Engineer: The target is a DNA polymerase III delta N-terminal domain-containing protein from Candidatus Woesebacteria: MHAFLFVGQNPEGTDEAIQTQIKKLGVAVMEFPLQKIEQVRSLDSFANLKLTKPTAIVVKDIDTATVSAQNAFLKNLEEPQENLYYLLTCRSKKAVLPTILSRCQTIEVKGSGFSDSKKILEFIKMPPEEKLAILDKIRNRDEAVAFSESFILSCHDLLHKTRDKHSLLAKYLKAGGLTLTRLKANGNVSLQLTNLVVNLS

The starting design is an 83-residue minibinder: SAEETQARIEELFEKTDRIINKEEDKKDAEFARAVEEIVADKSLSDDEKAERIMQKFKELEQEFEEFVDEAMKKYRRQLAKIM

A model of the two together, with the target as the first chain:
């Protein structure tokens, strides 16, 4: 088997599973971004090299890639060369093309992405400067998406449980939703998270 | 007015977004050209080509990160003047 799909809500868990598989396979690693179709060509050129050393191409968060990027990538899974492996991650199989799913060994990774709602409630109460200090520590896309999803879920829970502050919580849900959408559309992590704080203010 | 302030904030966000996206596209294009040049280099084995491609990606990723850090500093300074 040359292609593996790690499914998990917790980026730390899927990263750990990837590292375990890398050690088991004894491979060198090249990570490629695959959010948009333009990024596929460089991956294809690398994948066409006749490698003598076992090598893995890592693609994180393939469920956030566009449908066209996933389709263009698919050919790499059909007949991979002997020394080339693919290690893919996703948070949800629902956004992954069935044709990709069928060519991968799926590995479910333990751990819920369901939120630390106490931390989100504390975050909401912070002044803008403290909010930015927290979000500046989030540097990669999968963590930013996870934070944004947790933020939305917590705001939704609060809206369901309270009779007041519905206007404020609706504003927060709109801001979180916009941030999540833009992150999934390959928006810059730092800019999108900073803009979230602006939209909460 | 509050409407003018919000419009300026949105304009600043959109401008910054365009600047960052343009640089990302530039880095993507630079990487694609570098991959083509490396792949075409007959003096390199395929294993050597793979190593060079890995090195080039890391170099361009760092350059992009430095660019974004600087763009974000400018964005935040300008945002503070509006707000």
């Amino acid at each position: 088997m040359h292609a593996f799909l790690f499914v998990g809500q917790n980026p730390e868990g899927t990263d750990e599973a990837i590292q375990t598989q890398i050690k088991k396979l004894g491979v060198a690693v090249m990570e490629f971004p695959l959010q948009k179709i333009e990024q596929v060509r460089s991956l294809d050129s690398f994948a066409n090299l006749k490698l003598t050393k076992p090598t893995a191409i890592v693609v994180k968060d393939i469920d956030t890639a566009t449908v066209s990027a996933q389709n263009a990538f698919l050919k790499n899974l059909e007949e991979p060369q002997e020394n080339l492996y693919y290690l893919l991650t996703c948070r949800s199989k629902k956004a992954v093309l069935p044709t990709i799913l069928s060519r991968c060994q799926t590995i479910e990774v333990k751990g819920s992405g369901f939120s630390d709602s106490k931390k989100i409630l504390e975050f909401i109460k912070m002044p803008p400067e403290e909010k930015l200090a927290i979000l500046d520590k989030i540097r990669n896309r999968d963590e930013a998406v996870a934070f944004s999803e947790s933020f939305i879920l917590s705001c939704h829970d609060l809206l369901h449980k309270t009779r007041d502050k519905h206007s404020l919580l609706a504003k927060y849900l709109k801001a979180g939703g916009l941030t999540l959408t833009r992150l999934k559309a390959n928006g810059n992590v730092s800019l999108q998270l900073t803009n979230l704080v602006v939209n909460l203010s | 007015s509050a409407e003018e302030t919000q419009a300026r904030i949105e304009e600043l966000f959109e401008k910054t977004d365009r600047i960052i996206n343009k640089e990302e596209d530039k880095k993507d294009a630079e990487f694609a050209r570098a991959v083509e040049e490396i792949v075409a280099d007959k003096s390199l084995s395929d294993d050597e080509k793979a190593e060079r491609i890995m090195q080039k990606f890391k170099e361009l990723e760092q350059e992009f990160e430095e660019f974004v850090d600087e763009a974000m500093k400018k964005y935040r300074r300008q945002l503070a003047k509006i707000m």

Where does it sit?

Analyst: All structures and outcomes here come from computational prediction, so real binding may differ. The binder's two helices span two target patches. At one, binder F31 and V35 on helix 1 and the start of helix 2 cover a surface that includes target M30, S42, F46 and the L49 to T52 loop. At the other, binder F13, I20, M72 and Y75 gather around target L191. Salt bridges reach target K36, D136 and R139.

Engineer: What does D28Y/M54W do?

Analyst: This mutant scores below the start. Originally, binder D28 pairs with target K36, and binder M54 lies against target M30 and F46. With both enlarged, the binder has no reliable placement, so neither mutation can be singled out.

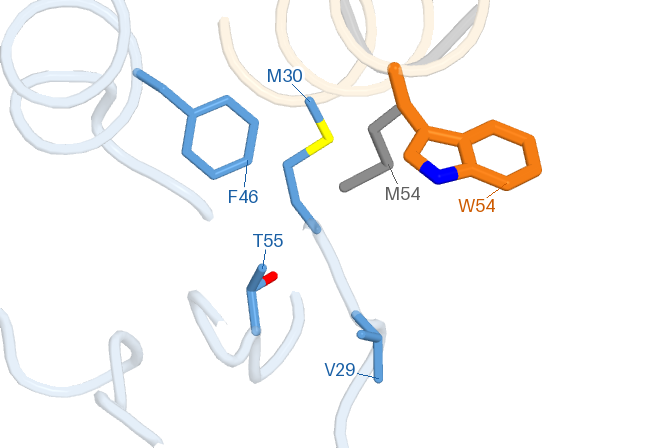
M54W with target V29, M30, F46 and T55; close-ups show the old side chain in gray, the new in orange and target residues in blue. Dashes in these pictures mark polar contacts in a single prediction; the text goes by what most predictions agree on, which may be fewer bonds.

Engineer: And D46W, early in helix 2?

Analyst: It comes out far behind the start in the prediction. The aspartate rests against target L49 and K50 and hydrogen bonds to the K50 backbone. Tryptophan leaves the docking uncertain, perhaps because it cannot reproduce that fit.

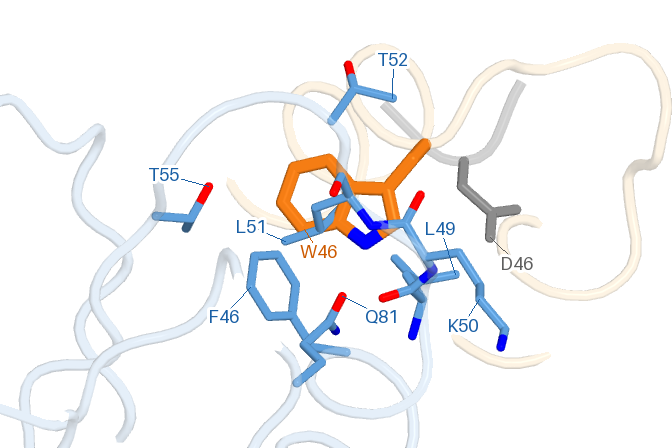
D46W, laid onto the earlier design's pose, with the target loop from L49 to T52.

Engineer: How about D46N?

Analyst: That also scores far below the start, again without a dependable pose. Asparagine is close to aspartate in size, which suggests that the negative charge near target K50 matters.

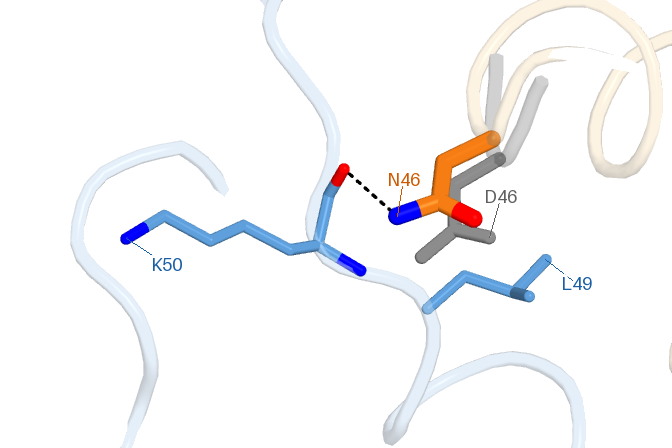
D46N beside target L49 and K50.

Engineer: What about I20L/V68E, one on each helix?

Analyst: The pair is predicted to improve binding and becomes the running best. Binder L20 keeps the contacts with target N188 and L191, while E68 hydrogen bonds to target N188, which valine only grazed. Binder L79 also reaches target V198. The new polar contact plausibly helps, though neither mutation is tested alone.

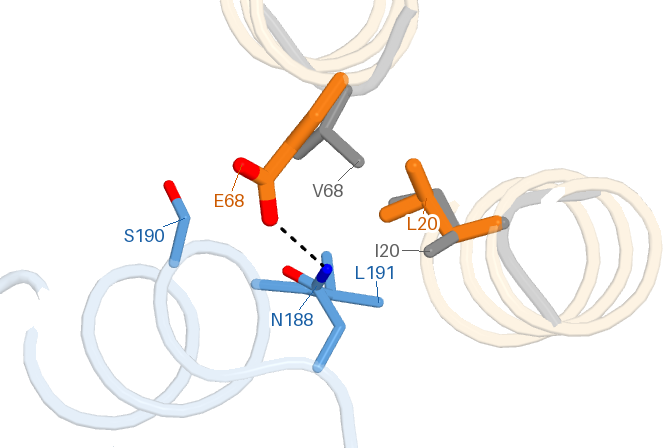
I20L/V68E with target N188, S190 and L191.

Engineer: Building on that, Y75I/R76E in helix 2?

Analyst: It scores about level with the running best, so it is not kept. Binder I75 holds target L191 but loses T194, and E76 gives up arginine's contacts with target L132, D136 and T194. Rearranged contacts at binder F13 and D17 may compensate.

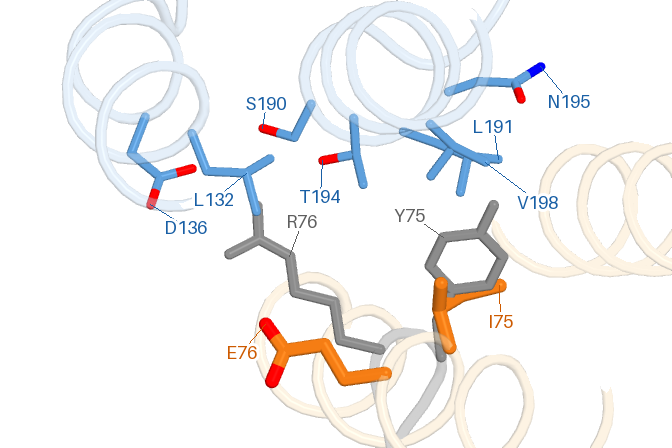
Y75I/R76E with target L132, D136, L191 and T194.

Engineer: What happens with F31Q/M54F?

Analyst: The prediction hardly moves, and the running best stands. Binder F31 lay against target F32 and S42, whereas glutamine just brushes target P33. Binder F54 keeps target M30 but loses F46. Binder F57 shifts onto target F32, possibly filling in.

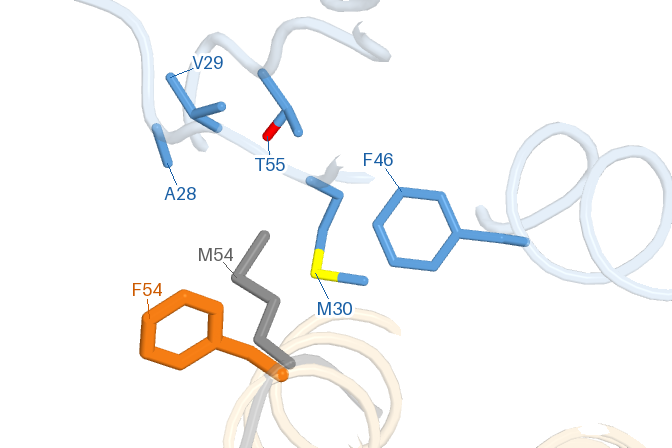
M54F near target M30 and F46.

Engineer: And F13L/Y75L?

Analyst: This one comes out behind in the prediction. Binder F13 spanned target R182, L191, Q192 and N195, but leucine reaches only N195. Binder L75 scarcely meets target L191 and T194, where tyrosine rested. The smaller side chains probably cover this patch less well.

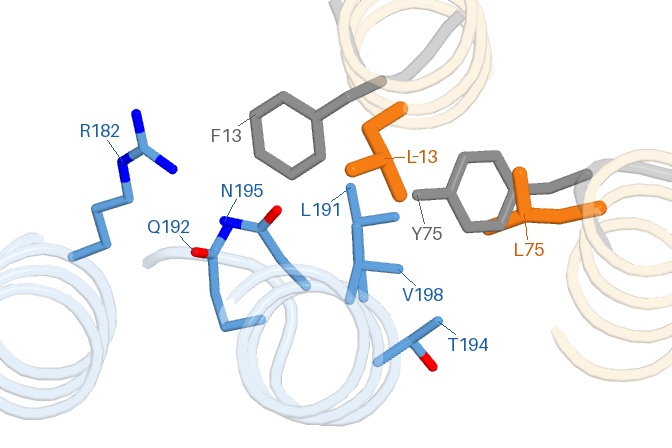
F13L/Y75L with target R182, L191, Q192, T194 and N195.

Engineer: How does D17N/L79E fare?

Analyst: It roughly ties with the running best and is left aside. Binder position 17 still touches target L191, and position 79 still touches target V198, so these contacts seem to tolerate a change of charge.

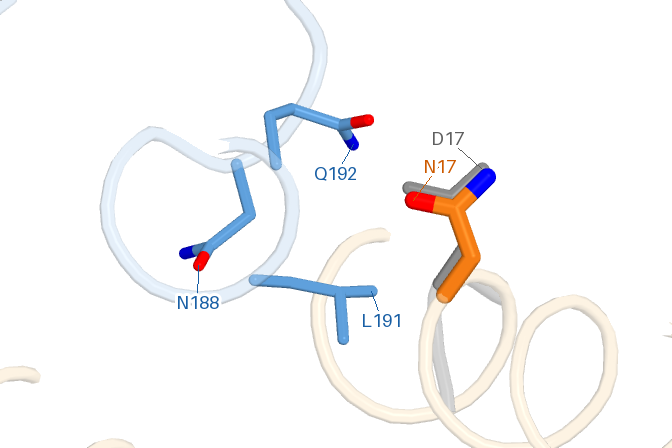
D17N with target N188, L191 and Q192.

Engineer: What of D47S/Y75H?

Analyst: It is predicted to impair binding. Binder D47 hydrogen bonds to both the backbone and side chain of target T52, and the shorter serine loses those bonds. Binder H75 keeps target L191 but loses T194. Either change could be responsible.

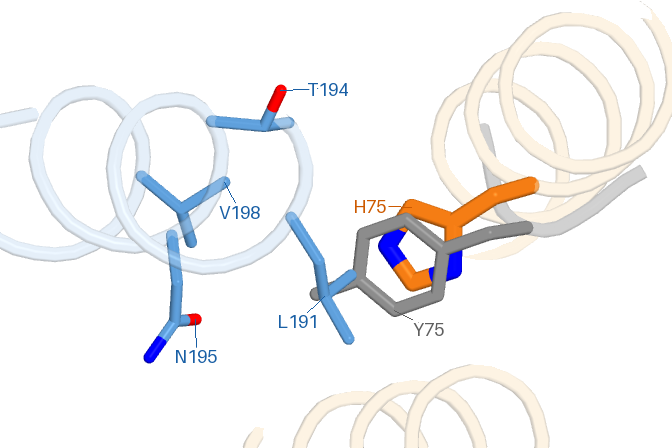
Y75H near target L191 and T194.

Engineer: And E24L/A50V?

Analyst: The mutant scores below the running best. Binder position 24 loses its faint touch on target N186, while V50 meets target F46 as alanine did. Elsewhere, binder D25, F31 and D47 lose interactions, despite gains at binder V39, hinting that the binder sits differently.

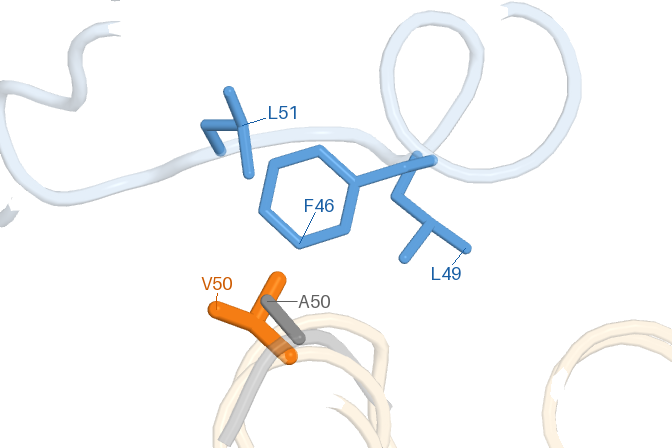
A50V with target F46, L49 and L51.

Engineer: What does D28G/F57L give?

Analyst: Essentially no predicted change, so it is not adopted. Binder D28 only skims target K36 and Q39 in the running best, so glycine presumably has little to lose. Binder L57 retains target M30 while letting go of P33.

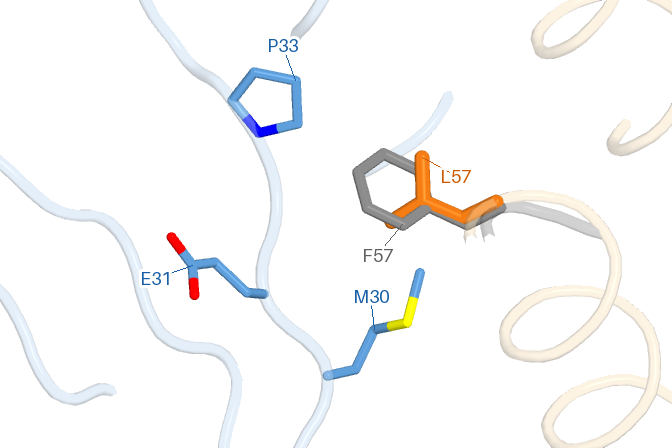
F57L with target M30, E31 and P33.

Engineer: How about M54L/R76K?

Analyst: It comes out about even, leaving the running best unchanged. Binder L54 keeps target M30 without F46. Binder K76 preserves the salt bridge to target D136 but drops L132 and T194, contacts that appear dispensable here.

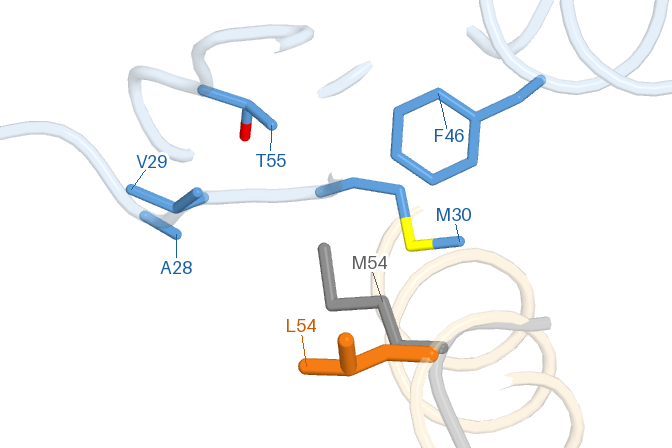
M54L near target M30 and F46.

Engineer: And F13I/D46S?

Analyst: That falls behind in the prediction. Binder I13 keeps target L191 and N195 but misses R182 and Q192. Binder S46 still hydrogen bonds to the target K50 backbone, yet lacks the charge and the contact with target L49. Both patches lose something, so the cause may be shared.

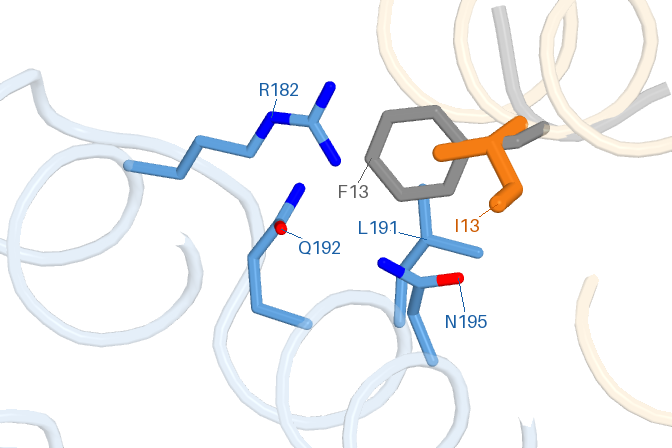
F13I with target R182, L191, Q192 and N195.

Engineer: What about L20N alone?

Analyst: It scores on a par with the running best, and leucine stays. Asparagine keeps target N188 and loses L191, suggesting that this helix 1 position need not be hydrophobic.

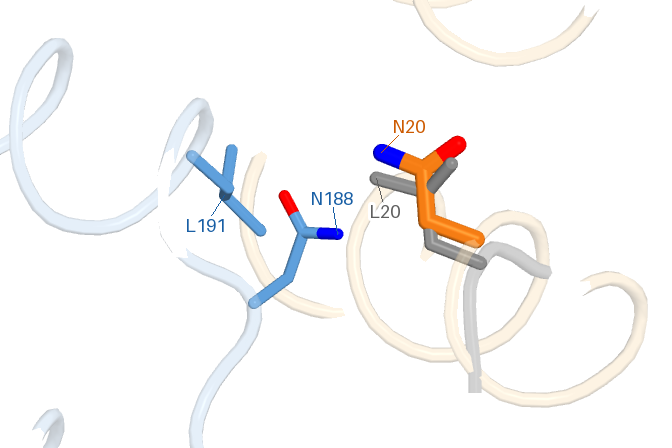
L20N beside target N188 and L191.

Engineer: What happens with D28E/E65F?

Analyst: It comes out ahead in the prediction, and both mutations carry forward. One carbon longer than aspartate, binder E28 turns a marginal approach into a salt bridge with target K36 and a hydrogen bond to Q39. On helix 2, E65 had no stable partner, while F65 lies against target R139, as aromatic rings often do with arginine. Either or both may supply the gain.

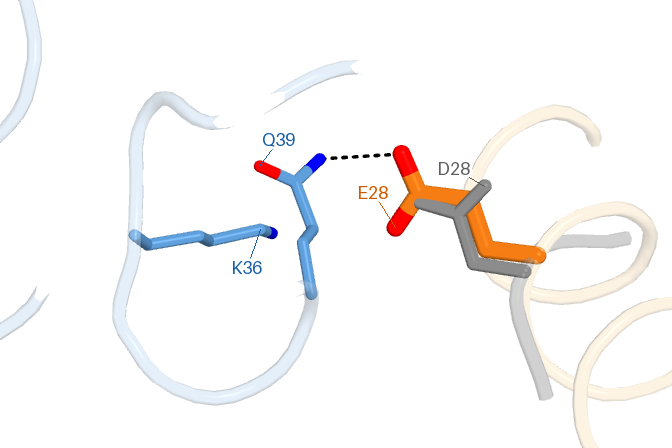
D28E with target K36 and Q39.

Engineer: From there, D46S/I53E?

Analyst: The combination is predicted to impair binding. Binder position 46 leaves target L49 and K50, and position 53 leaves target F46, whose ring likely suits isoleucine better than a charge. Binder E28, F31 and V35 lose contacts too.

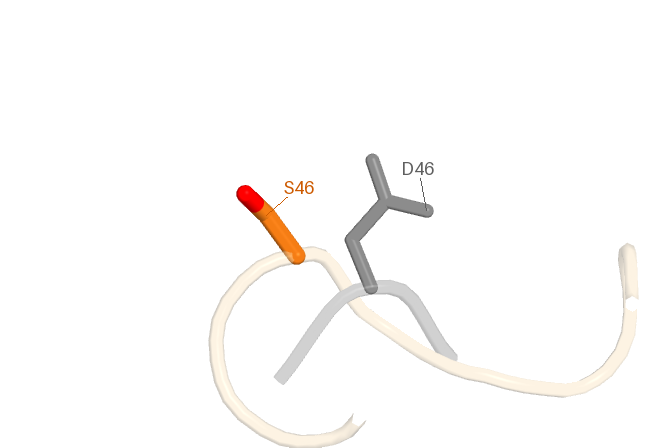
D46S, with the old binder laid onto the new pose and no target residue close enough to draw.

Engineer: And M54K?

Analyst: It scores above the running best and takes its place. Lysine gives up target F46, but still lies along target M30 and adds a hydrogen bond to the target V29 backbone. That polar tip may be the advantage, since leucine and phenylalanine, in their paired mutants, kept only M30 and brought no gain.

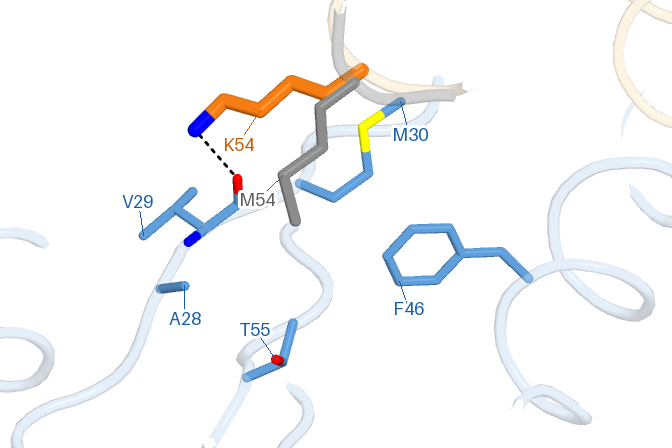
M54K with target V29, M30 and F46.

Engineer: What does E68R/R76K do?

Analyst: It lands far behind in the prediction. In the running best, binder E68 pairs with target R139, hydrogen bonds to N188 and touches S190. Arginine instead puts like charges together, and binder F65 also loses target R139. Binder K76 keeps only its bridge to target D136, but R76K was tolerated alongside M54L, so the charge reversal is the likelier cause.

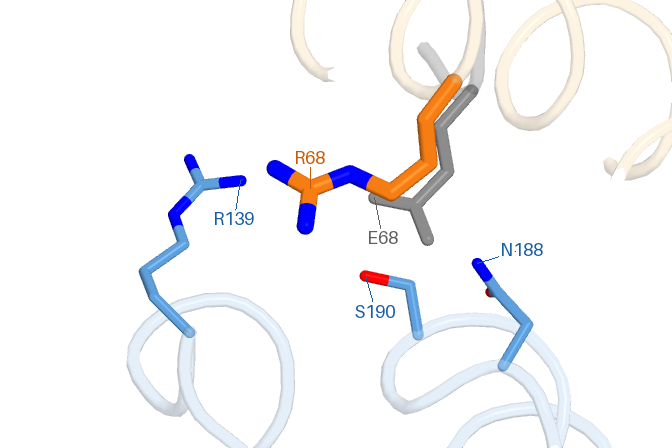
E68R with target R139, N188 and S190.

Engineer: Which design is best overall?

Analyst: The one carrying I20L/D28E/M54K/E65F/V68E. It scores far above the start, with a confidently predicted interface: SAEETQARIEELFEKTDRILNKEEDKKEAEFARAVEEIVADKSLSDDEKAERIKQKFKELEQEFFEFEDEAMKKYRRQLAKIM

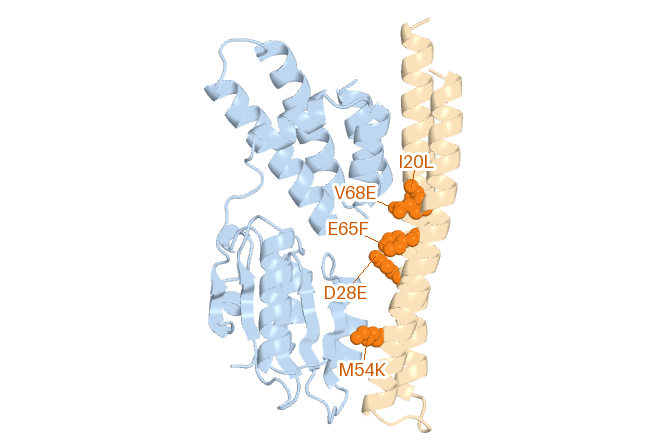
The final complex, with the target pale blue, the binder pale orange and side chains that differ from the start as orange spheres.

Engineer: So what does this target want from a binder?

Analyst: At the target's L49 to T52 loop, the predictions favor aspartate at binder position 46, and probably at 47. Nearby, they favor binder A50 and I53 against target F46, and lysine at 54 to reach the target V29 backbone. Around target L191, binder F13 appears to need its ring, with M72 and Y75 alongside. Target R139 and N188 suit glutamate at binder 68 with phenylalanine at 65, and target K36 and Q39 suit glutamate at binder 28. Apart from positions 46 and 54, these preferences rest on paired mutations.

The predictions argue against replacing binder D46, even with asparagine, and more tentatively against shrinking position 13, charging position 53, or putting a positive charge at 68 beside target R139.